Editing a minibinder against the acetylase RimI

The target was the bacterial ribosomal protein S18 acetylase RimI.

Target sequence: MALAVNNTPGALELINESDADRSFLERLYASTRKEELAPVPWPDAQKAEFLRTQFEAQDLHYRSHYSDTLRQLIRIDGALAGRLYVQRREHELRIVDIALLPEYRGRGIGALLLGQVLEEARAASKAVRIHVEKNNPAYRLYQRLGFNKLEEKGVYDLLEWRESTPPT

Starting binder sequence: MTVIERNQGGKSLEEVYEFLLKAFGLEDQNVTAEEFKKAVEYEESDPGLFFNPLDAEKLLQILIKEKQ

Computed backbone of the complex, before any changes:
Amino acid sequence: MALAVNNTPGALELINESDADRSFLERLYASTRKEELAPVPWPDAQKAEFLRTQFEAQDLHYRSHYSDTLRQLIRIDGALAGRLYVQRREHELRIVDIALLPEYRGRGIGALLLGQVLEEARAASKAVRIHVEKNNPAYRLYQRLGFNKLEEKGVYDLLEWRESTPPT
Amino acid sequence: MTVIERNQGGKSLEEVYEFLLKAFGLEDQNVTAEEFKKAVEYEESDPGLFFNPLDAEKLLQILIKEKQ
């Protein structure tokens, strides 16, 4: 069941991913790694080939390790803006990936999407878990939404949200 | 086999380490290949995490800074 959200500037929709969306997904992936690759002294063609190869590896990895995942695209006013991959498990919702094209970041869209995931988890009495890079610009957003660090590593933290009973 | 090794055509972690040194100009530093390998293995203890060479470069930078 797809839910439409209408409380952002423009209509936000989640639609199921199809094979026809692969070129968009490659562009989205590239947009998330472009700045990190910028200082590498490679020709643009070599950087593009590296990014294509890493997208293909990520896609295979997600399909191999997160096989029962609902893979959705984010549309804003009819334009593809990002993706949201959520695996619904017995005791948790696992956000496998959430990403927006640069022009859609910093506009509250991520917070709205996370809020929807949290509401689904609350209604089902489940936790929400996500790996978040320590230097991710959205890290403080997860903290404000009530995620706590479940496991700390060097580059990524595993964060968890649970609905909690307020202290007396 | 780590996620990086699998995703880089079966290149060893030592080969990934050498690749990163060259690609990011990090040859002048004291972190060994063995230290890098142990750190990557710790990062990938959950096999579901997709840890790519750009993530590994960030890890290497952290290790370099810690050793200074």

All structures and changes in binding described here were predicted, not measured.

The first step was L54M, in the binder's fourth helix, where Leu54 packed against the target's Arg33 and Phe50. Under L54M, predicted binding was essentially unaffected, so the starting design remained the template, the best design so far. Methionine kept the target's Phe50 and reached its Glu36 and Leu37, but left Arg33, which also lost its bonds to the binder's Asn52 and Asp55. Gains and losses may have cancelled.

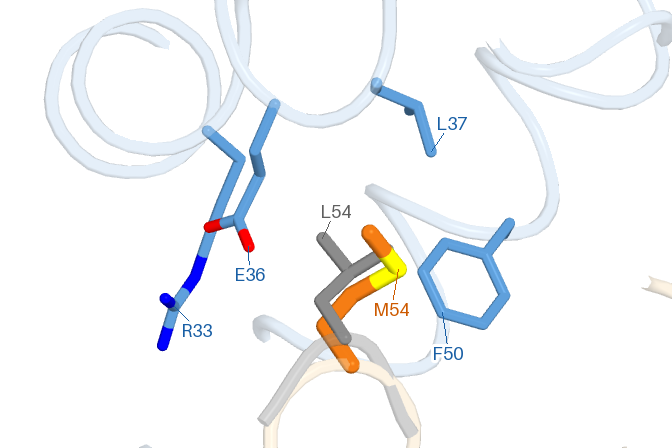
L54M near the target's Arg33, Glu36, Leu37 and Phe50, with the old side chain gray, the new one orange and target residues blue. Throughout, dashed lines are the polar contacts of just the one model drawn; some don't hold up in repeat predictions, and the text doesn't count them.

Next door, P53R replaced a proline that rested on the target's Gln54. The variant's predicted affinity sank below the template's. Arginine packed on the target's Phe50 instead, and the binder's Gly48 lost a backbone hydrogen bond to the target's His61. A long, charged side chain may have fitted poorly beside that aromatic ring.

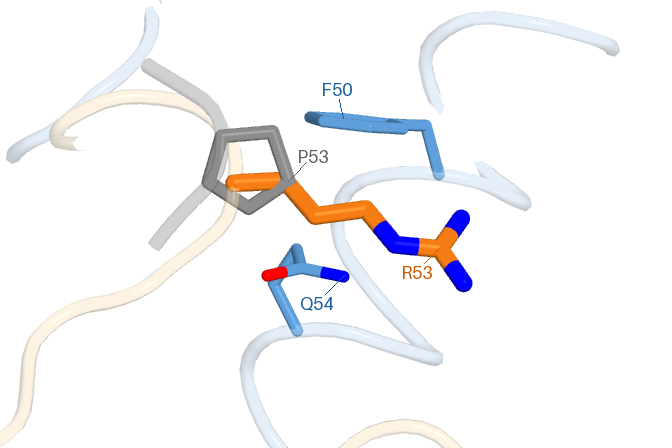
P53R with the target's Phe50 and Gln54.

L54S and K58R came together. Besides Leu54, this changed Lys58, which formed salt bridges with the target's Glu36 and Glu133 and packed on its Val155. The variant was predicted to be strongly affinity-lowering, and no reliable bound structure emerged. Serine gave up most of leucine's nonpolar surface, a plausible cause, although arginine's part could not be separated out.

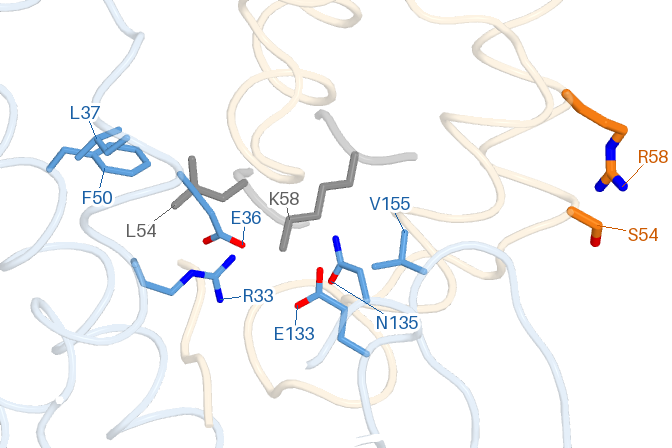
L54S and K58R laid onto the template's pose, near the target's Arg33, Glu36, Phe50 and Glu133.

E43L altered the third helix, where Glu43 lay along the target's Lys153 to Val155 and hydrogen-bonded to the backbone of Gly154 and Val155. Under E43L, modelled binding was worse. Leucine still packed on Lys153 and Gly154, but its side chain could not make those hydrogen bonds, which this target loop probably needed from a partner.

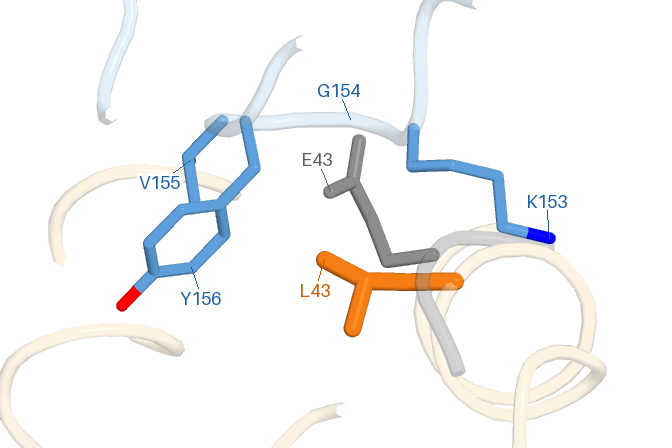
E43L beside the target's Lys153, Gly154, Val155 and Tyr156.

L54F returned to the leucine that touched the target's Arg33 and Phe50. This variant's predicted affinity rose above the template's, and it became the new template. Phenylalanine kept both contacts and added the target's Glu36 and Leu37. The broad ring seemed to cover this patch more fully than leucine or methionine, enough to outweigh losing the bonds from the binder's Asn52 and Asp55 to Arg33.

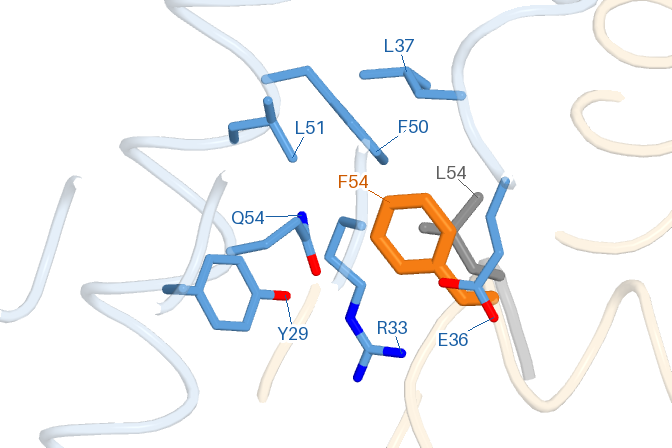
L54F among the target's Arg33, Glu36, Leu37 and Phe50.

D46G and P47A changed the loop after the third helix. Asp46 hydrogen-bonded to the target's His131 but sat near the like-charged Glu151, while Pro47 only grazed the target's His61 and His65. The pair was predicted to be affinity-enhancing, and both edits joined the template. Gly46 made no steady contact, and Ala47 just brushed His131. Relief of charge repulsion or a more pliable loop could explain the gain, but neither edit was tested alone.

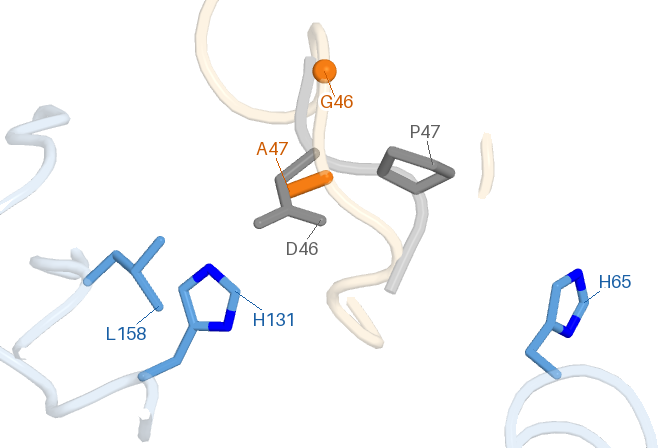
D46G and P47A near the target's His65 and His131.

R6E reversed a charge in the first helix, where Arg6 now only skimmed the target's His65. Under R6E, predicted binding was worse. Glutamate touched His65 just as lightly, and the binder's Asn7 lost a hydrogen bond to the target's His61. These small shifts offered no firm explanation.

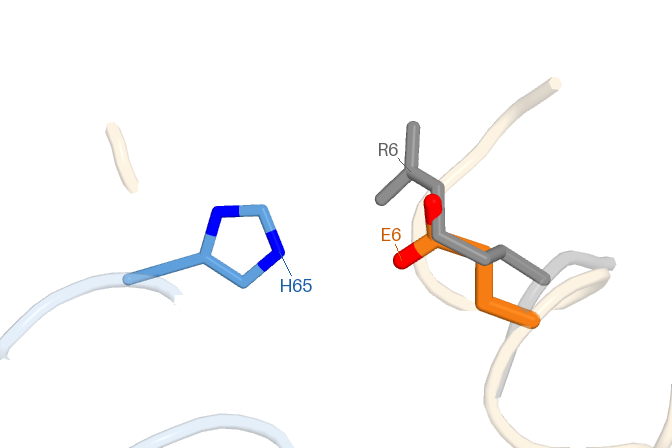
R6E beside the target's His65.

F51K replaced a loop phenylalanine that had only a glancing contact with the target's Val155. The variant's predicted affinity sank far below the template's, and it could not be placed on the target with confidence. So slight a contact hardly accounted for that. The ring may have supported the binder's own loop, or occupied a space unsuited to a charge.

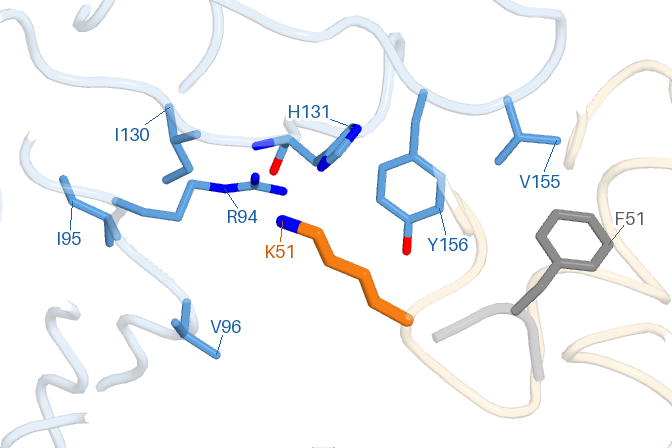
F51K laid onto the template's pose, near the target's Val96, His131, Val155 and Tyr156.

Y42K changed a third-helix tyrosine that packed on the target's Lys153 and hydrogen-bonded to it through the backbone. The edit was predicted to be strongly affinity-lowering, leaving no dependable model of the complex. An aromatic ring can lie along a lysine's hydrocarbon stem, whereas a second lysine probably brought repulsion and poorer packing.

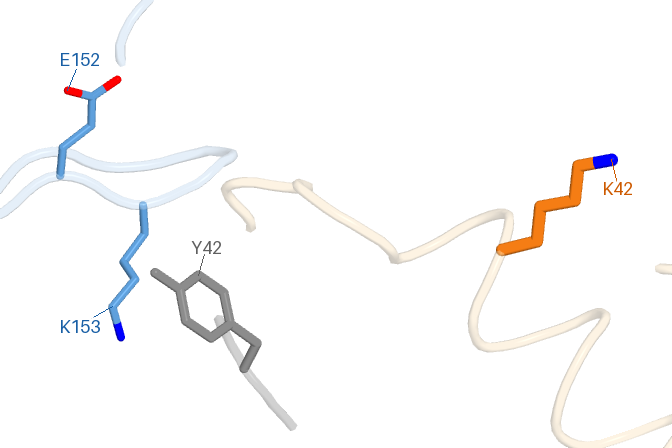
Y42K laid onto the template's pose, beside the target's Glu152 and Lys153.

The next step combined V3K with F51K. Val3, in the first helix, barely reached the target's His61, and Phe51 barely reached its Val155. Under the pair, predicted binding was much worse, again without a trustworthy pose. F51K had done as much alone, so this said little about V3K.

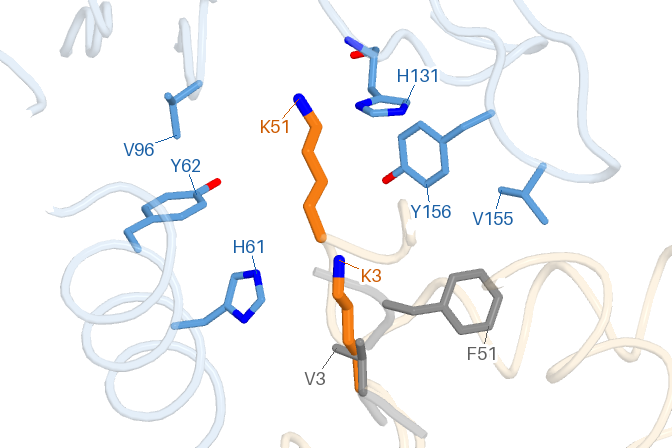
V3K and F51K laid onto the template's pose, near the target's His61, Val155 and Tyr156.

L49V shortened a loop leucine that packed on the target's His131 and Tyr156. The variant's predicted affinity fell far below the template's. Valine kept both contacts and gained a backbone hydrogen bond to the target's His61, but farther away, the binder's Phe19 left the target's Phe50 and its Ala23 left the target's Trp42. The shorter, branched side chain may have shifted how the whole binder sat.

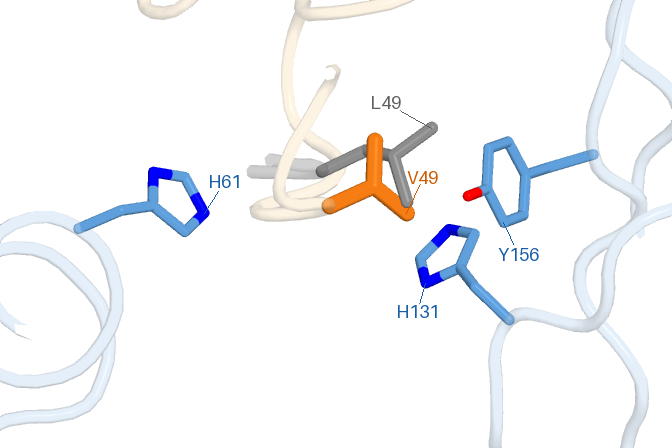
L49V with the target's His61, His131 and Tyr156.

V3K was then tried alone, replacing the valine at the fringe of the target's His61. It was predicted to be strongly affinity-lowering, and no convincing bound arrangement was found. The faint original contact did not explain this, though valine may have helped hold the first helix in place.

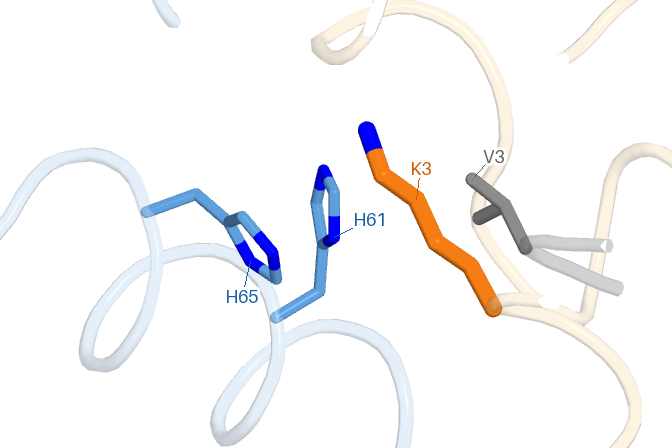
V3K near the target's His61 and His65.

R6Q was paired with F19W. Arg6 skimmed the target's His65, while Phe19, in the second helix, packed on the target's Trp42 and Phe50. Under these edits, modelled binding was much worse. Both new residues kept the old contacts, but the binder's Ala23 came away from Trp42. The bulkier tryptophan may have pushed the second helix outward, although a role for R6Q could not be excluded.

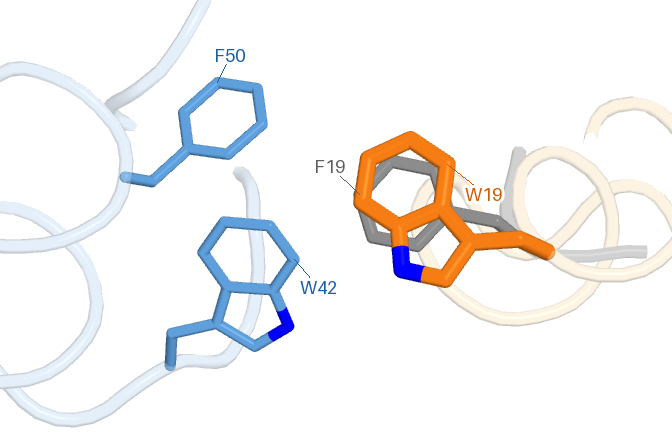
F19W against the target's Trp42 and Phe50.

E44Q and P53I followed. Glu44, in the third helix, had no steady target contact, and Pro53 now packed on the target's Phe50 and Gln54. The variant's predicted affinity stayed about level with the template's, so neither edit was kept. Gln44 remained out of contact, Ile53 retained proline's partners, and the binder's Phe54 gained the target's Leu51. The edits could have been individually neutral or have offset each other.

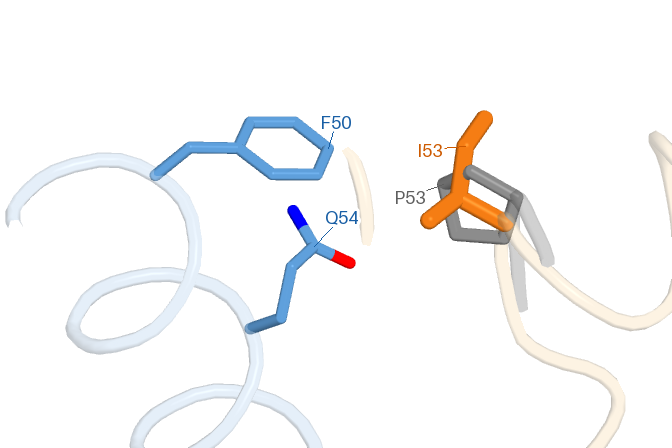
P53I with the target's Phe50 and Gln54.

F51H and D55E changed the phenylalanine grazing the target's Val155 and a fourth-helix aspartate that packed on and hydrogen-bonded to its Tyr156. The variant was predicted to be strongly affinity-lowering, with no reliable pose. Histidine made position 51 more polar, as lysine had, and the longer glutamate may have misplaced the bond to Tyr156. Either could have been responsible.

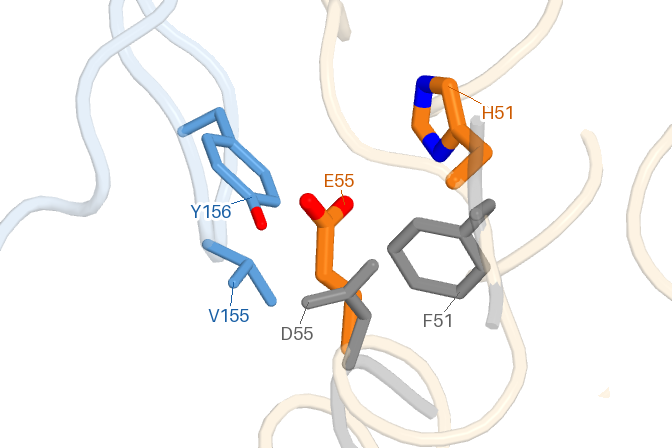
F51H and D55E laid onto the template's pose, beside the target's Val155 and Tyr156.

F54R replaced the ring lying across the target's Arg33, Glu36, Leu37 and Phe50. Under F54R, predicted binding was much worse, and the binder could not be confidently positioned. Although Glu36 offered an opposite charge, arginine would also have faced Arg33 and a pair of hydrophobic side chains, probably a poor trade.

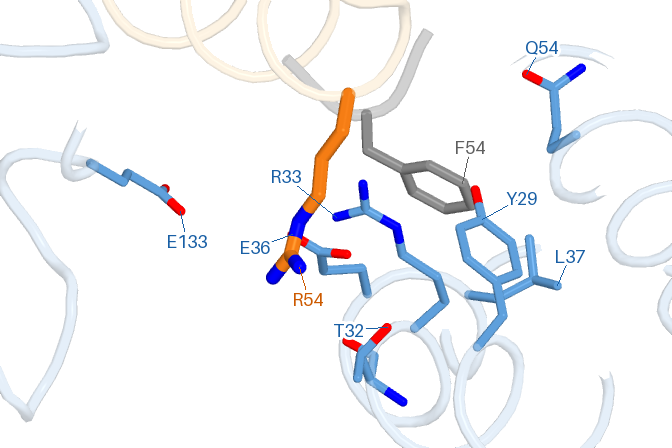
F54R laid onto the template's pose, near the target's Arg33, Glu36 and Leu37.

Y42H and E43R were made together. Tyr42 lay on the target's Lys153, and Glu43 hydrogen-bonded to the target backbone from Gly154 to Tyr156. The variant's predicted affinity dropped far below the template's. His42 made no steady contact, and Arg43 merely packed on Gly154. Losing the hold on this loop was the likely cause, consistent with the earlier single edits at both positions.

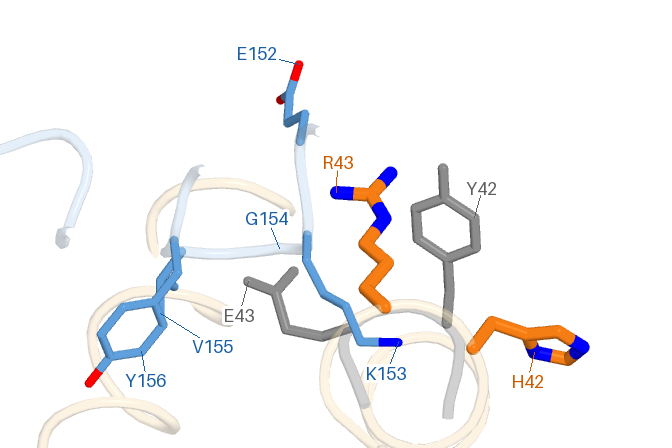
Y42H and E43R along the target's Lys153 to Tyr156.

F54L put leucine back in place of the ring spanning the target's Arg33, Glu36, Leu37 and Phe50. It was predicted to be strongly affinity-lowering. Leucine reached only Arg33 and Phe50, and the binder's Ala23 lost the target's Trp42. The binder's Asn52 and Asp55 regained their bonds to Arg33, but these apparently could not replace the ring's broad packing.

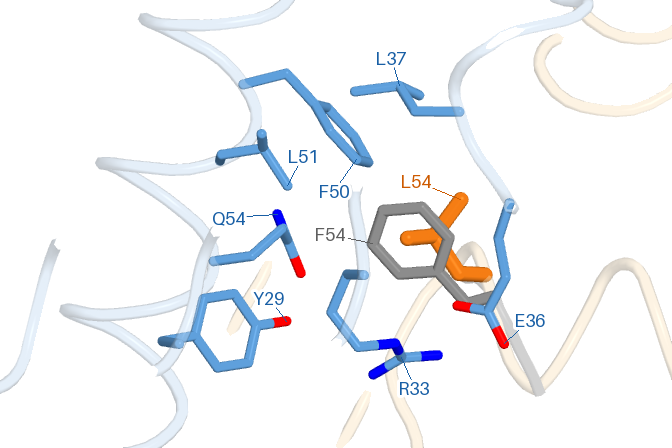
F54L among the target's Arg33, Glu36, Leu37 and Phe50.

P53I was tried by itself, replacing the proline on the target's Phe50 and Gln54. Under P53I, predicted binding was better, and the variant became the template. Isoleucine kept both contacts, and the binder's Phe54 again reached the target's Leu51, suggesting snugger hydrophobic packing. The binder's Asn7 lost its bond to the target's His61, so that bond seemed dispensable. E44Q may have masked this benefit earlier, though the contacts did not show how.

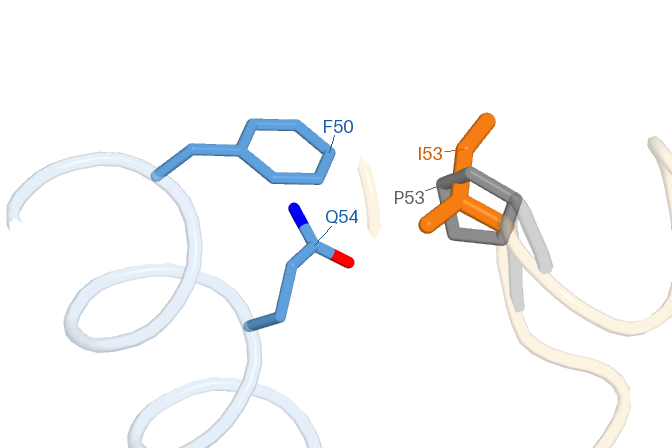
P53I against the target's Phe50 and Gln54.

That variant was the best design overall, carrying D46G, P47A, P53I and L54F. Its interface was modelled with confidence, and its predicted binding was far better than the starting design's.

Final binder sequence: MTVIERNQGGKSLEEVYEFLLKAFGLEDQNVTAEEFKKAVEYEESGAGLFFNIFDAEKLLQILIKEKQ

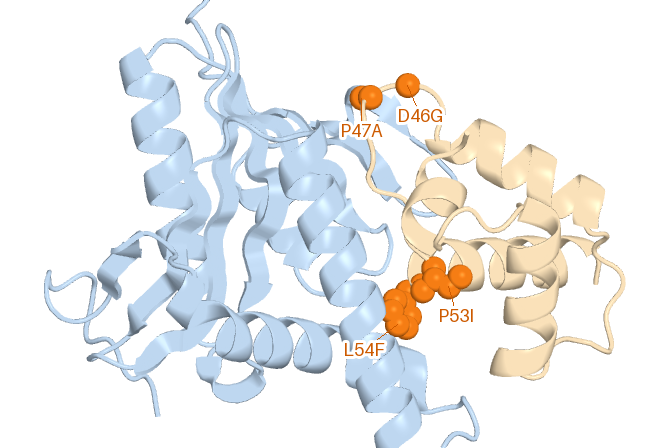
The final complex, with the target pale blue, the binder pale orange and the side chains that differ from the start as orange spheres.

For this target, the predictions favored broad hydrophobic coverage of the patch around RimI's Leu37, Phe50 and Leu51, best supplied by phenylalanine at binder position 54 and isoleucine at 53. On RimI's Lys153 to Tyr156, they favored an aromatic Tyr42 and a hydrogen-bonding Glu43 from the binder. Between these regions, they preferred leucine to valine at 49, against RimI's His131 and Tyr156, and the small pair Gly46 and Ala47.

The best model also kept the binder's Phe19 and Ala23 on RimI's Trp42, its Phe50 on RimI's His61, its Asp55 bonded to Tyr156, and its Lys58 paired with Glu36 and Glu133, though none of these was edited alone. The predictions disfavored positive charge at binder positions 3, 42, 51, 53 and 54, glutamate at 6, and giving up the hydrogen bonds at 43. They also favored keeping Val3 and Phe51, which hardly touched the target yet could not be swapped for lysine without a large predicted loss.